The target is a carrier domain-containing protein, and the sequence used here may be just one domain of it. The site is a largely helical surface where aromatic and aliphatic side chains lie among acidic and polar ones, with loops at its edge. The binder is a nanobody of 123 residues. All structures and effects on binding described here are computed estimates, and none has been tested by experiment.

Target sequence: MSEQPTRHQLSDWLREFIGVHLDVPAEEVALDLPLGSLGVDSATTLVLAADLTALLRREIRPAEIFEHPSIEKLAAHLTSPVTQEAAA

Starting nanobody: QVQLQESGGGLVQAGGSLRLTCALSERVASLRILGWFRQPPGKEREFVASLFWSVGITHYTDSVKGRFTISRDNAENTLYLQMNSLKTEDTAVYYCAASSRHVALTAEEYDYWGQGTQVTVSS

Backbone model:
């Protein structure tokens, strides 16, 4: 059985992470706005990359987050078949 | 502070099943991850399974995949570990634990611990 999160689960996880960082409820975190527009800075992005690496058990670099800079884009990217096959 | 209490341990024959229960004294929103650890005789405490309470993400150690299922009951503030097809190597003290982190797979990442419940699997 797969242990990787679904796109929906990962989106919810990201909302919780960002909501805690911004001190707002997760349900108030917009899915379609860039993380920088939500107030997520570069230091927080480094922490997010490290936590995503541990969660997904493959290396997730900050560049990957910058290239897919909203929750919905990042979750879609990280759960796509191409991204999952690239894991070493 | 939140307190965790395990129950449901006991003696069971190999191939049997057992369900462990972890009661939380209260629901704390900042405790995002609940987990089960075990300590076999003479060994260090090891990760068994974890559940993200709200998100529903689960993780399992390889040796229990397909045999153990972690789940929860939000209304009862209760975490479960259903253990099927038990083996003698599953014999251990089982601990419930909670973490405020966004990912927690090692014992050092958990801040709250129960007292443990003994599971003994006989052949």
């Amino acid at each position: 059985m797969s242990e990787q999160p679904t796109r929906h689960q990962l989106s919810d996880w990201l909302r919780e992470f960002i909501g805690v960082h911004l001190d707002v409820p997760a349900e108030e975190v917009a899915l379609d706005l860039p993380l920088g527009s939500l107030g997520v800075d570069s230091a927080t992005t480094l922490v997010l990359a490290a936590d995503l690496t541990a969660l997904l058990r493959r290396e997730i670099r900050p560049a990957e987050i910058f290239e897919h800079p909203s929750i919905e884009k990042l979750a879609a990217h990280l759960t796509s078949p191409v991204t999952q096959e690239a894991a070493a | 502070q939140v307190q965790l209490q395990e129950s449901g341990g006991g003696l069971v024959q190999a191939g049997g099943s057992l369900r462990l229960t972890c009661a939380l004294s209260e629901r704390v929103a900042s405790l995002r991850i609940l987990g089960w650890f075990r300590q076999p005789p003479g060994k260090e405490r090891e990760f068994v399974a974890s559940l993200f309470w709200s998100v529903g993400i689960t993780h399992y150690t390889d040796s229990v995949k397909g045999r153990f299922t972690i789940s929860r009951d939000n209304a009862e503030n209760t975490l479960y570990l259903q253990m099927n097809s038990l083996k003698t190597e599953d014999t251990a003290v089982y601990y419930c634990a909670a973490s405020s982190r966004h990912v927690a797979l090692t014992a050092e990442e958990y801040d709250y611990w129960g007292q443990g419940t003994q599971v003994t699997v006989s052949s």

Residues are numbered sequentially along each chain, without an antibody numbering scheme. In the starting model, the binder's CDR2 loop (Phe52, Val55, Gly56, Ile57 and His59) covers the target's Pro5, Gln9, Asp12, Trp13 and Leu55. In CDR3, His102 meets the target's Trp13, Phe17 and Val20, while Val103 meets Asp51, Ala54 and Leu55. The framework residue Lys65 forms a salt bridge with the target's Glu3, close to the like charge of Arg57. Every mutation below is made in the binder, on the best design so far, and is compared with that design.

The first trial is G56E: no predicted change in binding. Gly56 in CDR2 hydrogen-bonds to the target's Gln9 through its backbone, and glutamate keeps that bond without adding a contact of its own. Elsewhere, the binder's Arg32 gains contact with the target's Val20, while Val55 leaves Gln9 and both Ile57 and His59 lose interactions with Leu55. These shifts may roughly cancel. The starting design stays in place.

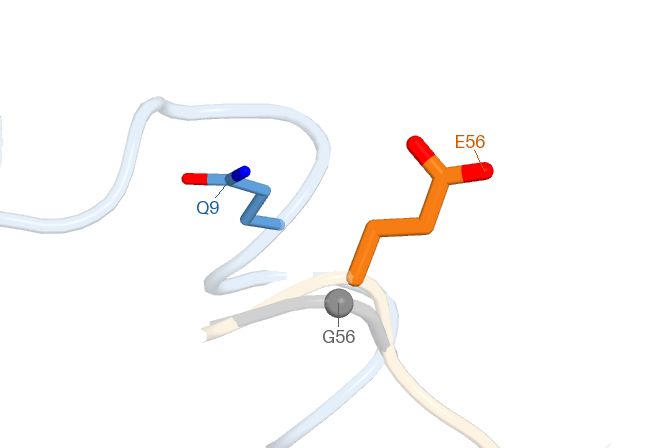
G56E beside the target's Gln9, with the old side chain in gray, the new one in orange and target residues in blue. Only one of the repeated predictions is pictured each time, with dashes for its possible hydrogen bonds; some don't hold up in repeat predictions, and the text doesn't count them.

My expectation from the models is that V55P greatly weakens binding. Val55 in CDR2 rests against the target's Gln9, Asp12 and Trp13, and with proline there the complex cannot be modeled with confidence. Proline is similar to valine in size, but it restricts the backbone and removes an amide hydrogen, so it may distort the turn that presents Gly56 and Ile57. Valine is kept.

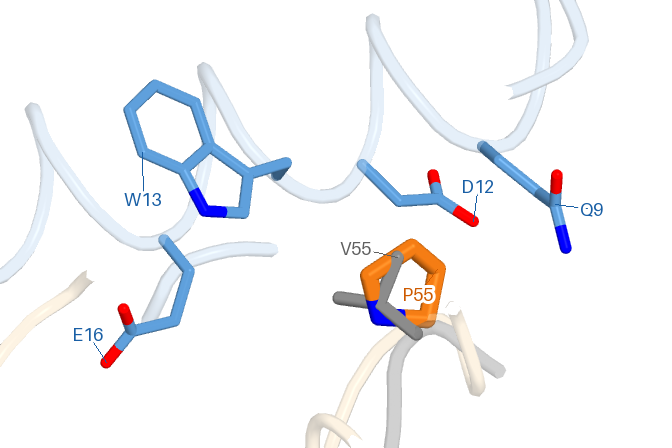
V55P with the target's Gln9, Asp12, Trp13 and Glu16.

Applied to this binder, I57T is predicted to be highly detrimental to binding. Ile57 in CDR2 lies among the target's Pro5, Gln9, Trp13 and Leu55, bridging a loop and two helical stretches. The threonine variant has no reliable placement on the target. Threonine keeps the branched shape but is shorter and carries a hydroxyl, probably a poor exchange in such nonpolar surroundings. Isoleucine stays.

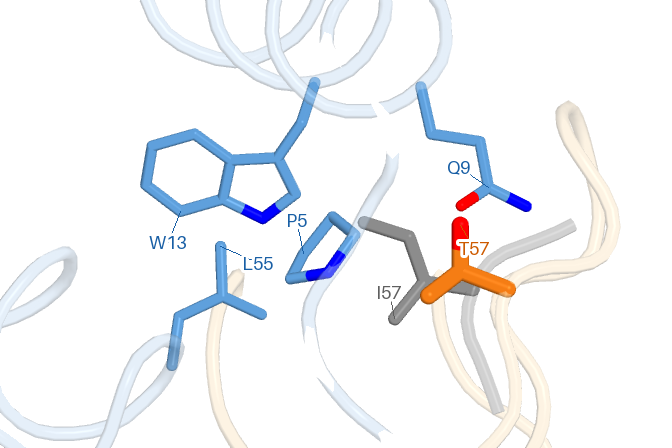
I57T laid onto the earlier design's pose, with the target's Pro5, Gln9, Trp13 and Leu55.

Next comes V103Y: a much worse binder in the prediction. Val103 in CDR3 sits against the target's Asp51, Ala54 and Leu55, where a compact hydrophobic group can lie close to the helix. With tyrosine, the modeling settles on no dependable binding arrangement. The likely cause is that the long phenolic side chain does not fit the space valine occupies, and the mutation is dropped.

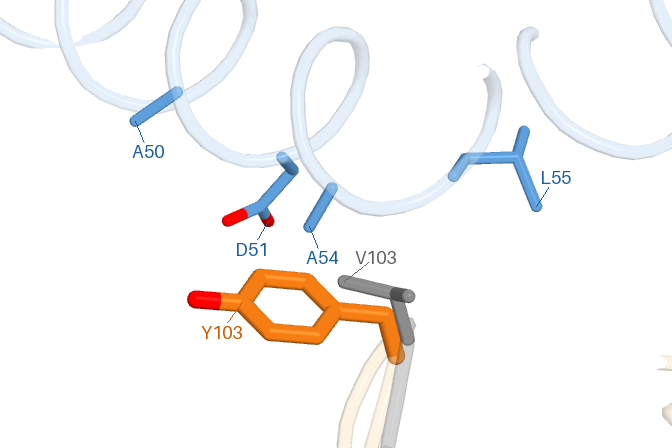
V103Y with the target's Ala50, Asp51, Ala54 and Leu55.

My reading of the prediction is that F52Y strengthens binding. Phe52 in CDR2 touches the target's Trp13 and Leu55, and tyrosine keeps both contacts. The binder's Leu105 now reaches the target's Ala54, while Val55 loses touch with Gln9. No hydrogen bond appears for the added hydroxyl, so the gain may come from a small adjustment in how the loops sit. The Tyr52 variant becomes the best design so far.

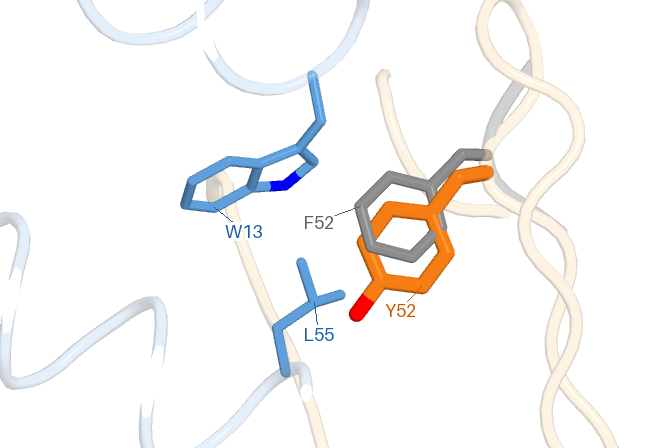
F52Y with the target's Trp13 and Leu55.

In the Tyr52 design, H102F is predicted to be detrimental to binding. His102 in CDR3 makes a backbone hydrogen bond to the target's Trp13 and lies against Trp13, Phe17 and Val20. Phenylalanine retains all of this and also touches Glu16, which gains a salt bridge with the binder's Arg32. The contacts look richer and do not explain the loss. Histidine is retained.

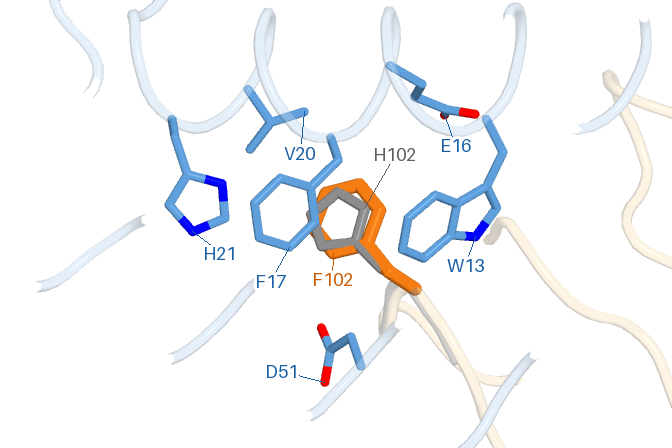
H102F in the Tyr52 design, with the target's Trp13, Glu16, Phe17, Val20, His21 and Asp51.

The next trial is H59F: no change in modeled binding. His59 in CDR2 hydrogen-bonds to the backbone of the target's Leu55 and, in this design, leans against Leu55 and Arg57. Phenylalanine cannot make the hydrogen bond but preserves contact with both residues. This suggests that a ring covering this edge of the site can do the job without the polar interaction. With nothing gained, His59 stays.

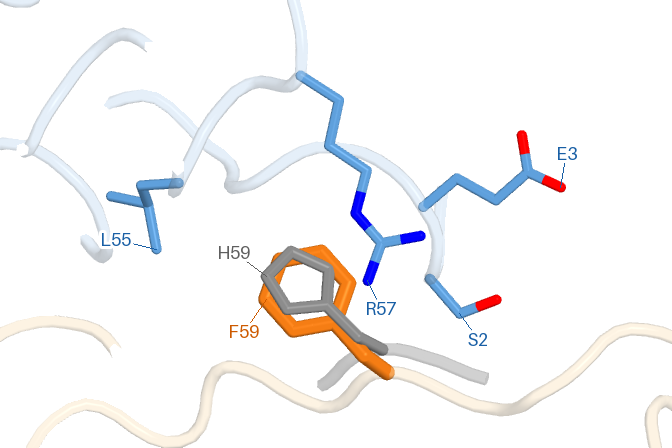
H59F with the target's Ser2, Glu3, Leu55 and Arg57.

I expect from the modeling that I57P weakens binding severely. Isoleucine's contacts with the target's Pro5, Gln9, Trp13 and Leu55 give way to a complex too uncertain to interpret. Proline is nonpolar, but its ring folds back onto the backbone, so it probably lacks the reach of isoleucine and may also bend the CDR2 strand. The mutation is not kept.

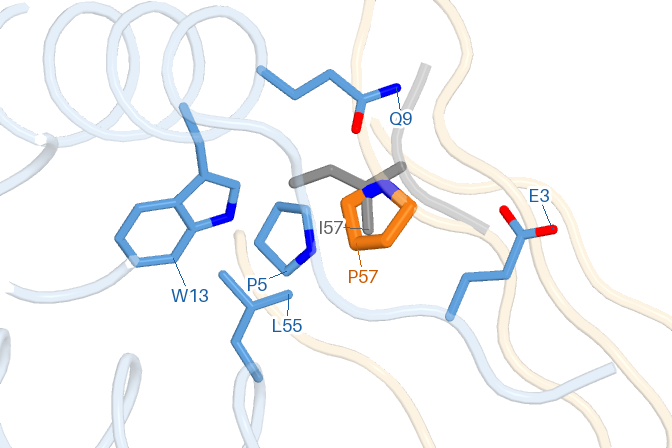
I57P with the target's Glu3, Pro5, Gln9, Trp13 and Leu55.

On the same design, V103W is predicted to be very harmful to binding. Valine fits against the target's Asp51, Ala54 and Leu55, whereas the tryptophan variant yields no trustworthy pose. Together with the tyrosine result, this suggests there is little room for a large ring, however much hydrophobic surface it offers. Val103 remains.

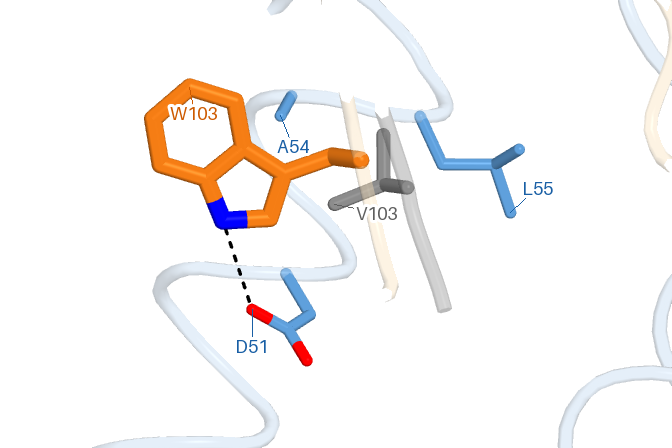
V103W with the target's Asp51, Ala54 and Leu55.

Then comes I57V: a far worse binder, as computed. Valine still touches the target's Pro5 and Leu55 and picks up Gln4, but it loses isoleucine's contacts with Gln9 and Trp13. The change spreads through CDR2, as Tyr52 leaves Trp13, Val55 leaves Asp12 and Gly56 loses its hydrogen bond to Gln9. The binder's Lys65 also moves near the like-charged Arg57 of the target. Only one carbon has been removed, so isoleucine's full length seems necessary to seat the loop, consistent with the threonine and proline results. Ile57 is kept.

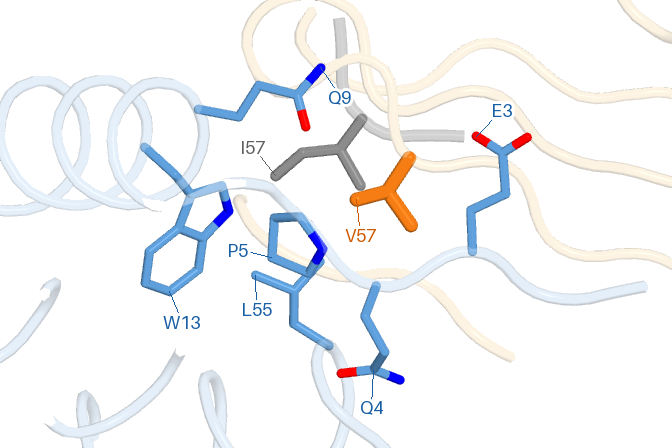
I57V with the target's Glu3, Gln4, Pro5, Gln9, Trp13 and Leu55.

My conclusion from the models is that Y52D strengthens binding. Tyrosine lies against the target's Trp13 and Leu55, while aspartate only grazes Trp13. The binder's Val55 regains Gln9, but His59 loses contact with the target's Arg57, Leu105 leaves Ala54, and Lys65 sits close to Arg57's positive charge. These contacts do not account for the improvement, although they do show that the modeled interface can hold without a ring at position 52. The Asp52 variant becomes the best design so far.

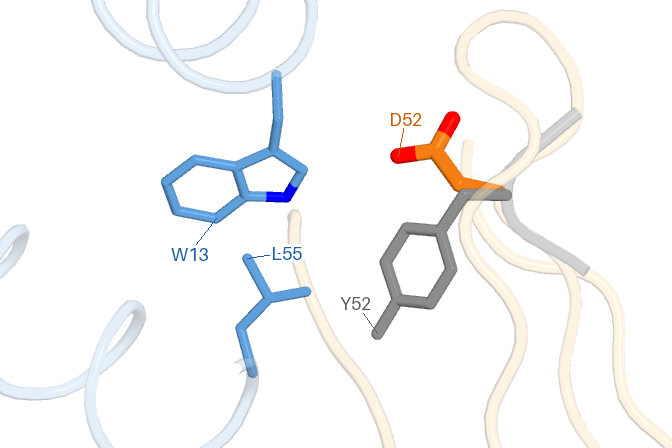
Y52D with the target's Trp13 and Leu55.

Applied to the Asp52 design, G56S is predicted to be detrimental to binding. Glycine's backbone hydrogen bond to the target's Gln9 disappears, leaving serine in only marginal contact, and the binder's Val55 also loses Gln9. Size alone is an unlikely explanation, since the larger glutamate is tolerated in the starting design. Glutamate keeps the hydrogen bond and serine does not, which points to that bond as the useful feature. Gly56 stays.

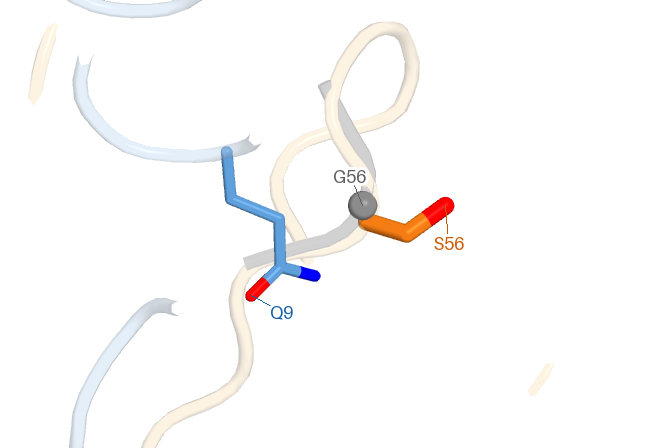
G56S with the target's Gln9.

Now comes H102F on the Asp52 design: no predicted change in binding. Both residues make the backbone hydrogen bond to the target's Trp13 and contact Trp13, Glu16, Phe17 and Val20. The binder's Ser54 gains a hydrogen bond to Glu16, while Val55 loses Gln9. The same mutation is unfavorable alongside Tyr52, so its effect appears to depend on the surrounding design. It helps in neither, and His102 is kept.

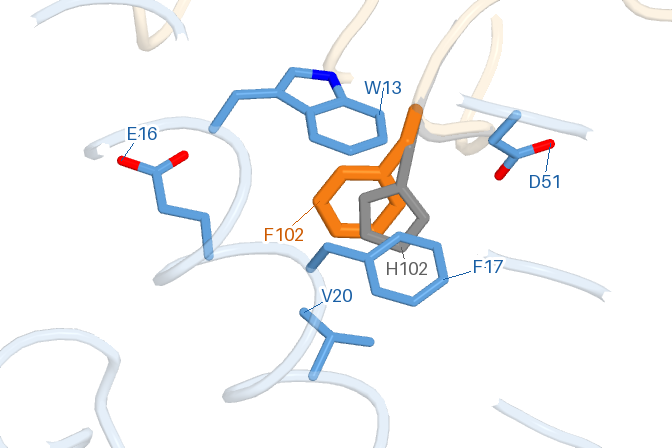
H102F in the Asp52 design, with the target's Trp13, Glu16, Phe17, Val20 and Asp51.

My estimate from the modeling is that V103S weakens binding greatly. With serine in place of the valine that meets the target's Asp51, Ala54 and Leu55, no convincing complex emerges. Serine should fit easily, but it offers little nonpolar surface to Ala54 and Leu55. Taken with the two aromatic variants, this suggests the position needs a side chain that is both compact and hydrophobic. Valine stays.

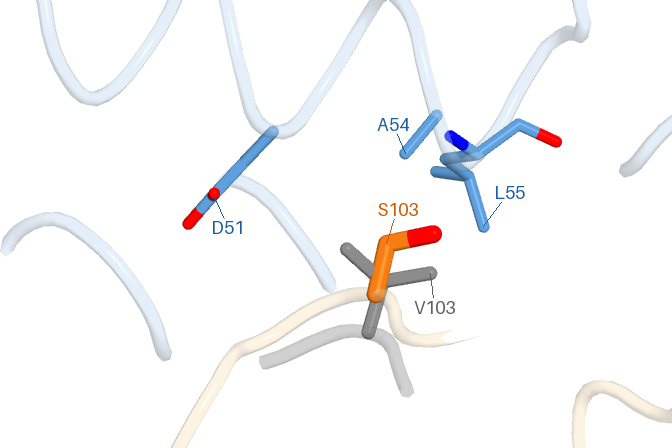
V103S with the target's Asp51, Ala54 and Leu55.

In this binder, H59S is predicted to be unfavorable for binding. Histidine both touches the target's Leu55 and hydrogen-bonds to its backbone, whereas the short serine does neither and merely brushes Arg57. Phenylalanine gives up the hydrogen bond at no evident cost in the Tyr52 design, so the lost coverage of Leu55 is the likelier cause. His59 is retained.

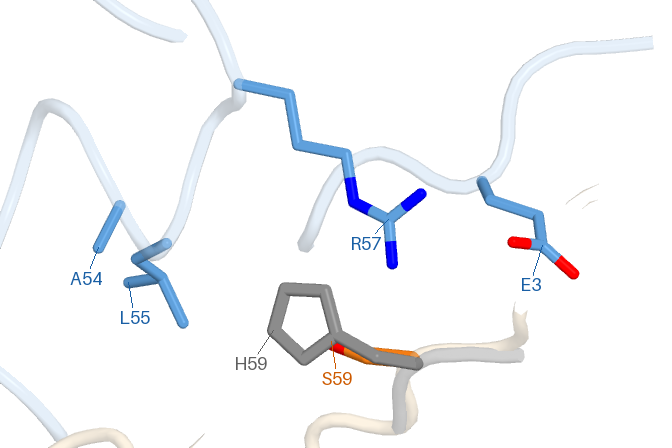
H59S with the target's Glu3, Ala54, Leu55 and Arg57.

The next trial is H102V: a much worse predicted binder. Valine preserves the backbone hydrogen bond and the contact with the target's Trp13, and it touches Asp51, but it no longer reaches Glu16, Phe17 or Val20. A new hydrogen bond from the binder's Ser54 to Glu16 does not compensate. Histidine and phenylalanine both span this patch and both fare better, so a flat ring with some reach seems important. The mutation is discarded.

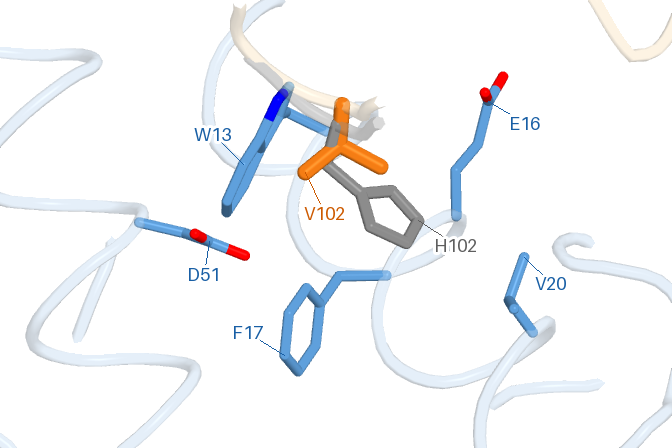
H102V with the target's Trp13, Glu16, Phe17, Val20 and Asp51.

I take the models to say that V28I leaves binding unchanged. Position 28 lies in CDR1, and neither valine nor isoleucine makes a persistent contact with the target. A conservative change away from the interface has little to act on, and Val28 stays.

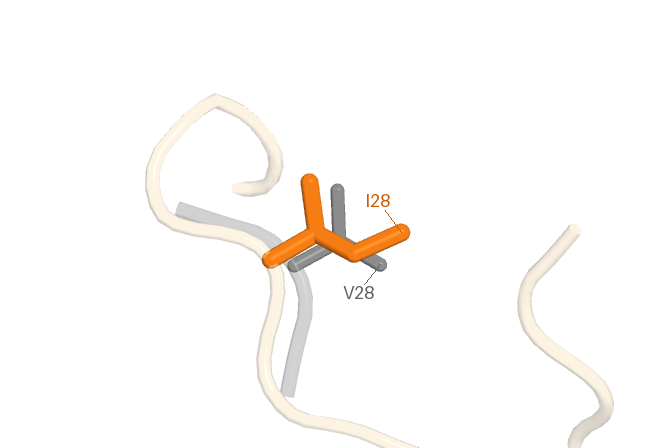
V28I, with no target residue close enough to be drawn.

Applied to this binder, D111G is predicted to be neutral for binding. Asp111 belongs to CDR3 but has no lasting contact with the target, and neither does glycine. Removing the charge and freeing the backbone here appear to matter little to the interface. Asp111 is kept.

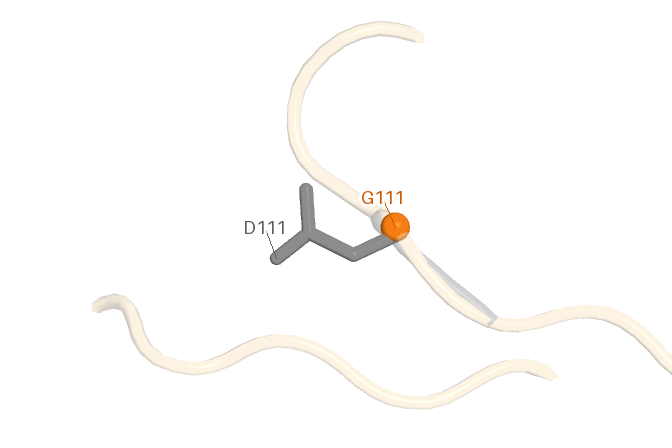
D111G, with no target residue near enough to be shown.

The best design overall carries F52D, reached by way of tyrosine, as its only difference from the start. It is predicted to bind better than the starting nanobody, and its interface is modeled with confidence. Val55, Gly56, Ile57, His59, Lys65, His102 and Val103 keep their original contacts. In addition, His59 rests against the target's Leu55, His102 touches Glu16, and the framework residue Tyr60 makes backbone hydrogen bonds to Glu3 and Arg57.

Final nanobody: QVQLQESGGGLVQAGGSLRLTCALSERVASLRILGWFRQPPGKEREFVASLDWSVGITHYTDSVKGRFTISRDNAENTLYLQMNSLKTEDTAVYYCAASSRHVALTAEEYDYWGQGTQVTVSS

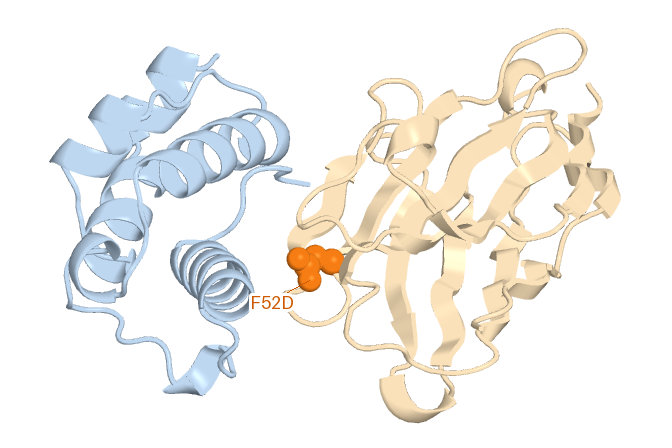
The whole final complex, with the target in pale blue, the binder in pale orange and the side chain that differs from the start as orange spheres.

For this target, the predictions favor a binder that covers Trp13 and Leu55 with closely fitted side chains from CDR2 and CDR3. Binder position 57 does best with isoleucine, which reaches the target's Pro5, Gln9, Trp13 and Leu55 together. Position 103 favors a compact, hydrophobic valine against Ala54 and Leu55, and position 102 favors a ring across Trp13, Phe17 and Val20, with histidine the safer choice. Around these, the models support keeping valine at 55, a residue at 56 that preserves the backbone hydrogen bond to Gln9, and histidine or phenylalanine at 59 to cover Leu55. Position 52 prefers aspartate to either aromatic residue tried, for reasons the contacts leave open. The salt bridge from Lys65 to the target's Glu3 is present at both start and finish, but no trial tests its value. The predictions argue against proline at 55 or 57, shorter side chains at 57 or 102, serine at 56, 59 or 103, and large aromatic rings at 103.